Nanobody design against a glycosyltransferase family 2 protein from Enterobacterales

Target sequence: MDELKYPLVSIIMPAYNSQYTIKDTIQSVLKQTYPNWELLITDDLSSDSTPKIIKKFAAQDPRIKLYSNPLNSGASVSRNNSLKNANGEFIA

Starting nanobody, numbered sequentially along the chain: QVQLVQSGGGLVQAGGSLRLSCAASVRDYSLLYMGWYRQAPGKQRELVADINSRGSTDYADSGKGRFTISRDNAKNTVYLQMNRLKPEDTAVYYCHALPLSSSGQDAWGQGTQVTVSS

The predicted pose of the binder on its target:
């Protein structure tokens, strides 16, 4: 990807017990016409189908990067953990 | 960053068996999930089986009853035993791991070809 033409955008996504919504949220990112993004999803040890759904998307698109919290820590910590792993010039 | 090295795979006649192995190199954290995915030509990569750190397993319907996933937590290695193989099982098989760490990105193995001849 030509970083001079399309700077990398890091999209920060906390996830916790979101099995009914996470698919639509990820699909909204996949629909972007801007080509140079990474999607950093931190799962906060979900107990529902959330990790299974995220892993399916990560298997299909290498721009989707998955992390897990070692302890259930809440959305702010999950968002901060995604942010610390971001490589983009812009954060969304 | 987790690095995954796969072994096993190859050509086998229908009805045969293969065992896939995948070793993870990690130092500072355990692995929450390890698993196997496959991608046939022209198809999307799909789950075959995964196993969490406590031994709980999830199998895709296509291999249920024929495939068995297991892991050795001391060696950070996951295995897929594939029995009664069918031509439809022909695909590149990929190992996947998700660390139990907020700084460890999920990782994929290099892929190994499994070809089942009729």
């Amino acid at each position: 990807m030509d970083e001079l033409k399309y700077p990398l955008v890091s999209i920060i996504m906390p996830a916790y017990n979101s099995q009914y919504t996470i698919k639509d949220t990820i699909q909204s990112v996949l629909k972007q016409t801007y080509p140079n993004w990474e999607l950093l999803i931190t799962d906060d040890l979900s107990s529902d189908s959330t990790p299974k759904i995220i892993k399916k998307f990560a298997a299909q698109d290498p721009r989707i990067k998955l992390y897990s919290n070692p302890l259930n820590s809440g959305a702010s910590v999950s968002r901060n953990n995604s942010l610390k792993n971001a490589n983009g010039e812009f954060i969304a | 960053q987790v690095q995954l090295v796969q072994s096993g795979g190859g050509l086998v006649q229908a009805g045969g068996s293969l065992r896939l192995s995948c070793a993870a190199s990690v130092r500072d954290y355990s692995l929450l999930y390890m698993g196997w995915y496959r991608q046939a030509p022209g198809k999307q990569r799909e789950l075959v089986a995964d196993i969490n750190s406590r031994g709980s397993t999830d199998y895709a319907d296509s291999g249920k009853g024929r495939f068995t996933i297991s892991r050795d937590n001391a060696k950070n290695t996951v295995y897929l035993q594939m029995n009664r193989l069918k031509p439809e099982d022909t695909a590149v098989y990929y190992c996947h791991a998700l660390p139990l760490s907020s700084s460890g990105q999920d990782a994929w193995g290099q892929g190994t070809q499994v070809t089942v001849s009729s």

Every structure and effect on binding described here comes from computation, not from experiment.

1. S103G gives much lower predicted affinity than the starting design, which remains the baseline. Binder S103, in CDR3, only grazes target Y67, K84 and N85, yet the variant cannot be placed reliably on the target. Such light contacts do not explain the loss, though glycine may loosen this loop.

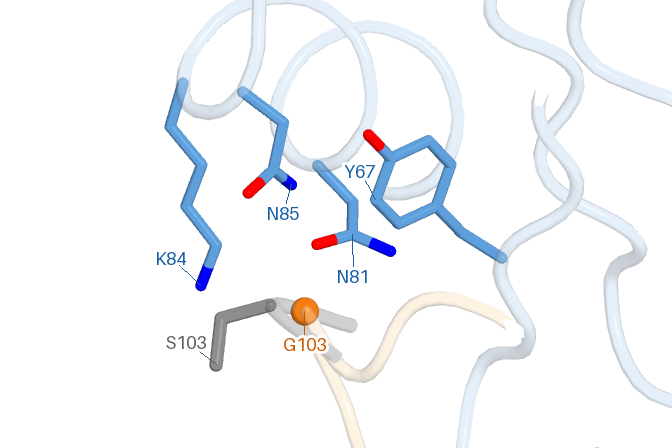
S103G near target Y67, N81, K84 and N85, with the old side chain in gray, the new one in orange and target residues in blue. Only one of the repeated predictions is pictured each time, with dashes for its possible hydrogen bonds; the text counts only contacts that most of the models share.

2. With S102R/S103G, predicted affinity is again far lower, and no dependable pose emerges. In the baseline, CDR3 residue S102 pairs its backbone with target S68, rests against N81 and hydrogen-bonds to K84 and N85. Arginine would bring bulk and positive charge near target K84, but S103G is already costly alone, so the effect of S102R is unknown.

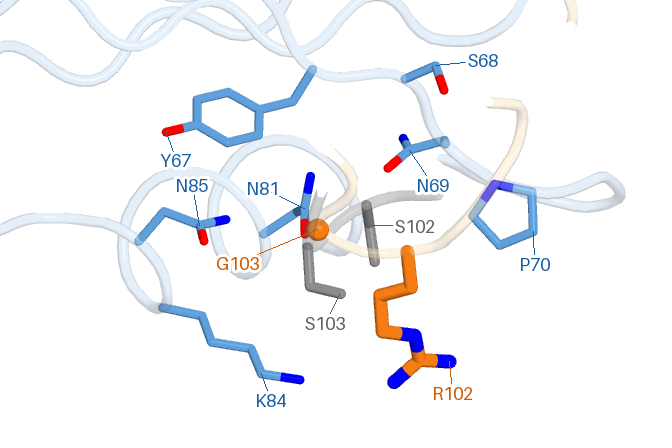
S102R/S103G beside target S68, N81, K84 and N85.

3. L32N/S101T lowers predicted affinity sharply and leaves the pose uncertain. Binder L32, in CDR1, brushes target L45 and S68, while S101 in CDR3 makes a backbone hydrogen bond with target S68. Asparagine removes a hydrophobic surface and threonine adds a branch beside that bond; either could be responsible.

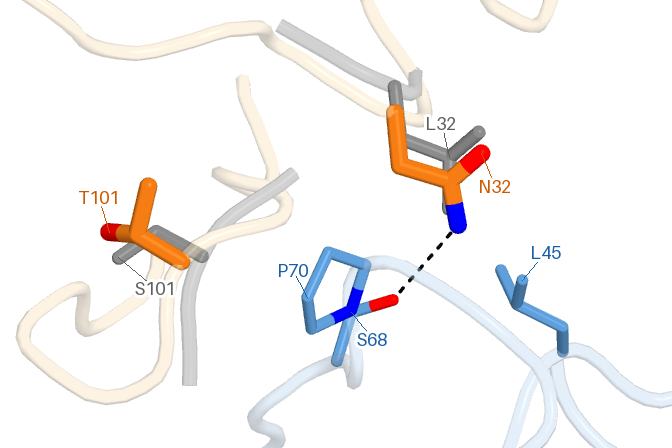
L32N/S101T with target L45, S68 and P70.

4. Predicted affinity is much lower for L32Y/L100Y. Binder L100, in CDR3, normally lies against target P70, and L32 sits at the edge of target L45. The two larger rings may crowd these target loops, but without a reliable pose their effects cannot be separated.

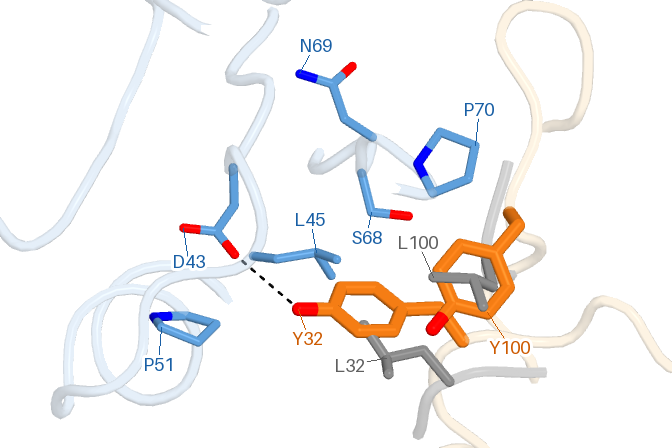
L32Y/L100Y among target L45, P51, S68 and P70.

5. R54E gives much higher predicted affinity and becomes the baseline. This CDR2 position has no persistent target contact as either arginine or glutamate, so direct contacts do not explain the gain. One possibility is longer-range electrostatics: the same loop's D50 and D58 form salt bridges with target K55 and K52, and reversing a positive charge may suit that lysine-bearing helix.

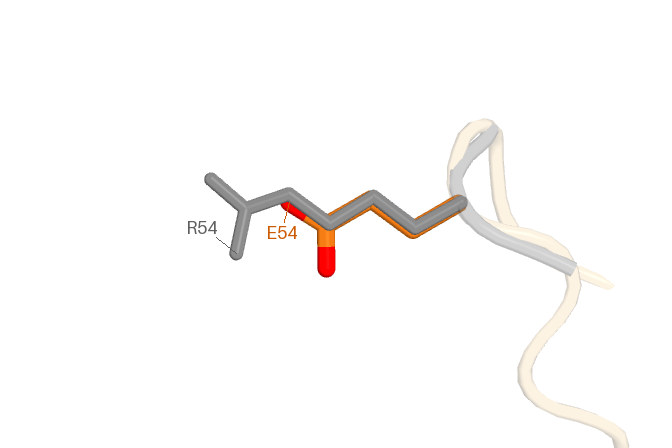
R54E, with no target residue close enough to be drawn.

6. Y33R/S103I leaves predicted affinity far lower than the new baseline's, with no settled pose. Binder Y33, in CDR1, lays its ring against target P51 and K55; arginine would replace it with a positive charge beside the lysine. Isoleucine also adds bulk where S103 skims target Y67, K84 and N85, so neither mutation can be singled out.

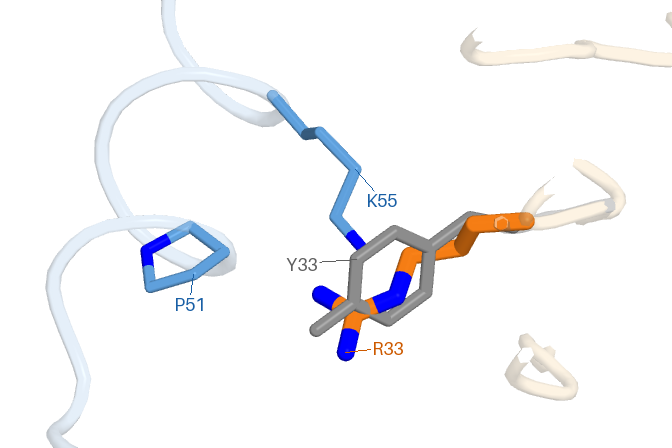
Y33R with target P51 and K55, the variant superposed on the earlier design's pose.

7. For H96F, predicted affinity is much lower and the complex is no longer modelled with confidence. Binder H96, at the base of CDR3, sits against target K55, which also pairs with binder D50. Phenylalanine keeps a ring but is larger and cannot hydrogen-bond, which may fit poorly beside this salt bridge.

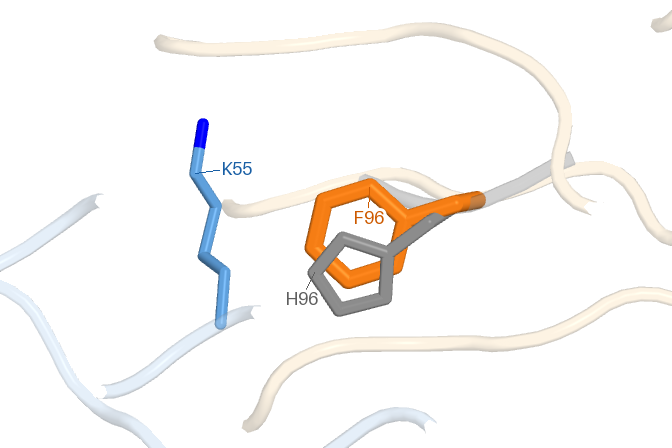
H96F next to target K55.

8. D58W/S101I brings a large drop in predicted affinity, and the binder has no trustworthy placement. Tryptophan cannot maintain the salt bridge from CDR2 residue D58 to target K52. Isoleucine could still make S101's backbone bond to target S68, but its branched side chain may disturb the loop. Both are plausible causes.

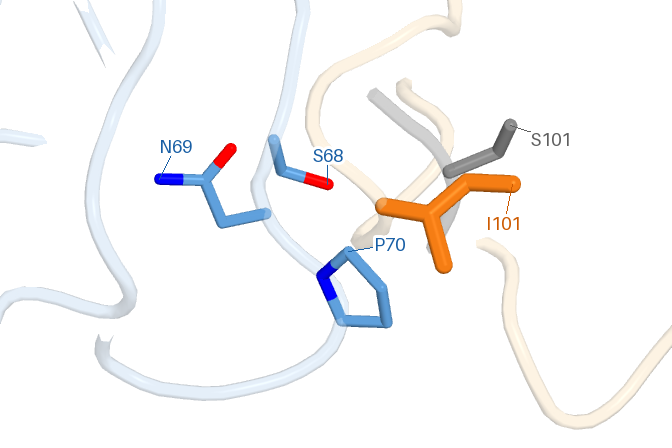
S101I near target S68, N69 and P70, the variant overlaid on the earlier design's pose.

9. G104L makes predicted affinity much lower, again without a reliable pose. Binder G104, in CDR3, makes only glancing contact with target L66 and Y67. Glycine permits backbone angles that leucine disfavors, so the loop, with its present neighbors, may need that freedom.

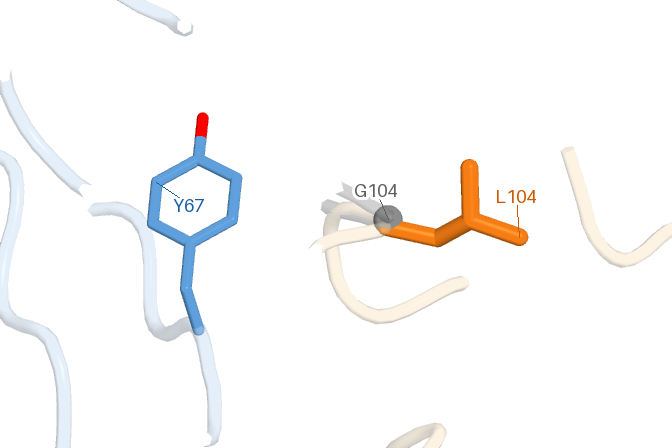
G104L beside target Y67.

10. Predicted affinity is far lower with L32I/D58T, whose pose is unresolved. Isoleucine reshapes binder position 32 near target L45 and S68, while threonine removes the charge that pairs with target K52. Both variants lacking D58 fare poorly, which suggests that the salt bridge matters, though each carries a second mutation.

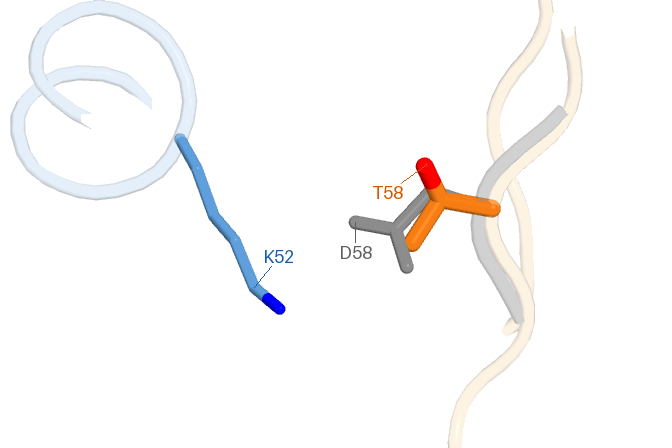
D58T with target K52, the variant placed on the earlier design's pose.

11. Y33H/D106G results in much lower predicted affinity and an uncertain complex. Histidine offers target P51 and K55 a smaller ring than Y33 does. CDR3 residue D106 lies against target L66 and hydrogen-bonds to its backbone through both main chain and side chain. Glycine removes that side chain and may loosen the pairing, but the two mutations share the result.

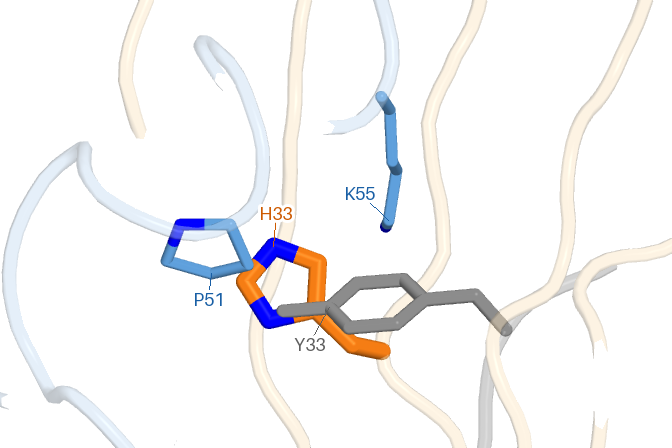
Y33H facing target P51 and K55.

12. With S53D, predicted affinity is lower, and the baseline still carries only R54E. Neither serine nor aspartate at this CDR2 position touches the target consistently, so contacts offer no explanation. Since it adjoins binder E54, the result shows that more negative charge on this loop is not automatically favorable.

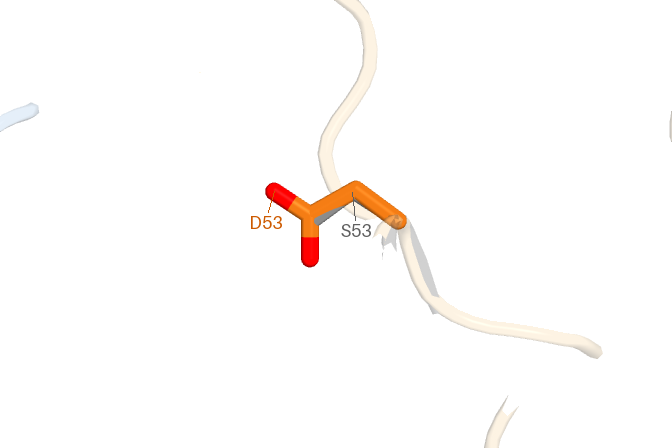
S53D, with no target residue within drawing range.

13. L100H has much lower predicted affinity. Histidine keeps leucine's contact with target P70 and adds a hydrogen bond to its backbone, but binder Y33 loses its contacts with target P51 and K55. The local gain may come with a shift of the binder that costs more elsewhere.

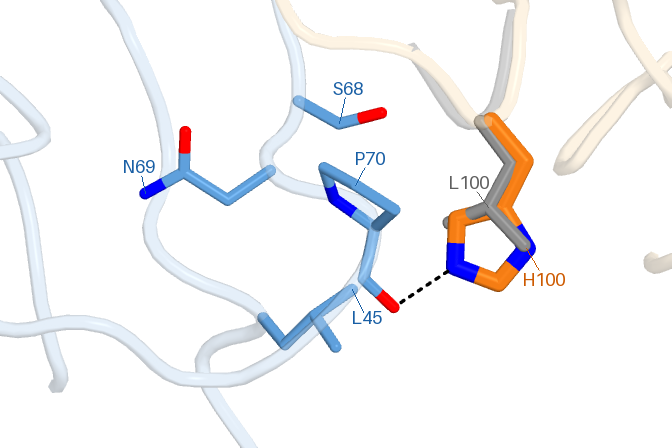
L100H with target L45, S68, N69 and P70.

14. Predicted affinity is higher with S103G/G104L, which joins R54E in the baseline. Binder G103 lightly touches target Y67, N81 and N85, and L104 remains at the fringe of L66 and Y67. The larger changes are next door: binder S102 exchanges simple packing against target N81 for backbone and side-chain hydrogen bonds, while binder P99 and S101 lose their bonds to target S68. Each mutation was very costly separately, although S103G was tested before R54E. Together they move the glycine one place along, which may preserve the loop's flexibility while repositioning S102.

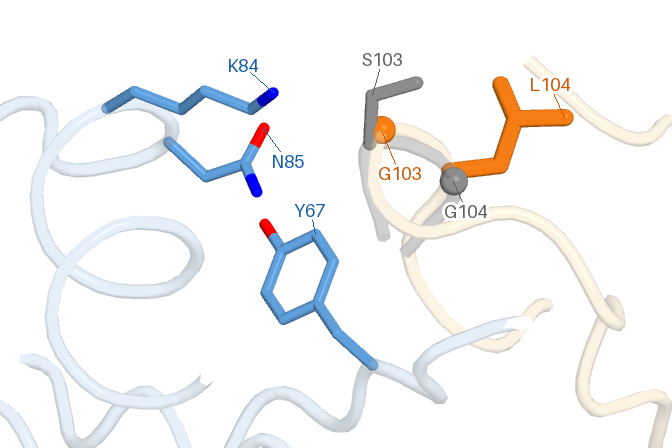
S103G/G104L near target Y67, K84 and N85.

15. S102L sends predicted affinity much lower. Binder S102 had hydrogen-bonded to target S68, N81 and N85; leucine loses these bonds and instead rests against target N69 and P70. The loop tip appears to move, and the new packing seems too little to compensate.

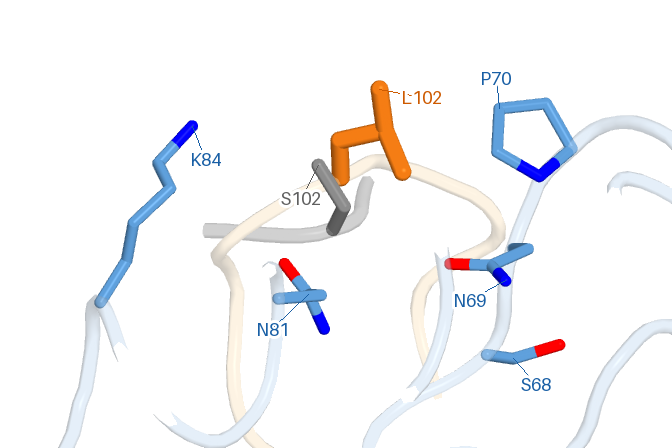
S102L amid target S68, N69, P70, N81 and K84.

16. S102F leaves predicted affinity about unchanged and is not carried forward. Like leucine, phenylalanine gives up the serine's bonds and lies against target N69 and P70, but here binder G103 gains a backbone hydrogen bond to target N81. That bond and the broader ring may offset the loss, so serine is not the only workable residue here.

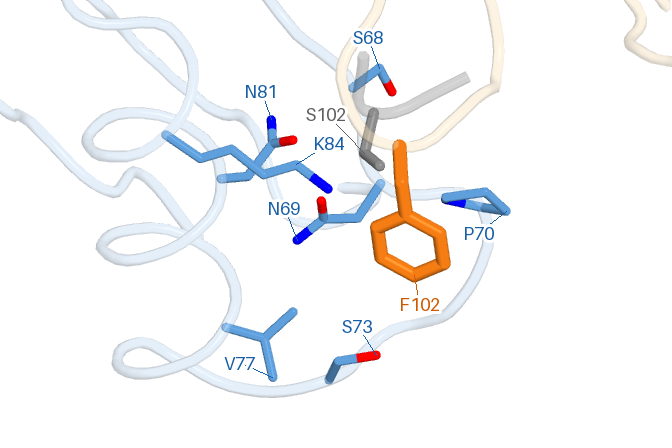
S102F with target S68, N69, P70 and N81.

The best design is R54E/S103G/G104L, with a confidently modelled interface and much higher predicted affinity than the starting nanobody.

Final sequence: QVQLVQSGGGLVQAGGSLRLSCAASVRDYSLLYMGWYRQAPGKQRELVADINSEGSTDYADSGKGRFTISRDNAKNTVYLQMNRLKPEDTAVYYCHALPLSSGLQDAWGQGTQVTVSS

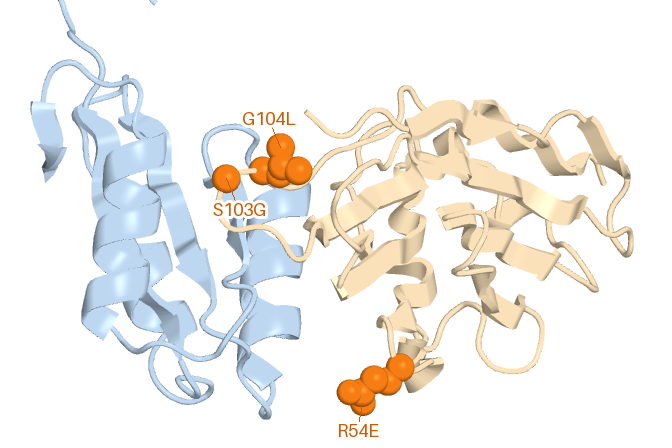
The whole final complex, with the target in pale blue, the binder in pale orange and side chains that differ from the start as orange spheres.

The predictions favor a binder whose CDR3 follows the target strand from K65 to S68. Binder D106 and S102 supply backbone pairing, L98 and Q105 lie along the strand, and leucine at 100 covers target P70. Position 102 suits a small serine that bonds with target N81 and N85; phenylalanine is an equal alternative, whereas leucine is not. Glycine at 103 and leucine at 104 are favored as a pair.

On the target helix bearing K52 and K55, the modelled interface uses the acidic binder residues D58 and D50, with the rings of Y33 and H96 against K55 and Y33 also covering P51. Framework residues Y37, R45 and W108 surround target A59, Q44 meets target Q60, and CDR1 residue L32 meets target L45. The framework contacts were never varied, and positions 32, 33, 58, 101 and 106 changed only in double variants, so their individual requirements remain uncertain. Glutamate is strongly favored over arginine at binder position 54, despite making no steady contact.

The predictions argue against phenylalanine at 96, aspartate at 53, either half of the 103/104 pair alone, and histidine at 100, whose extra hydrogen bond comes with lost packing elsewhere.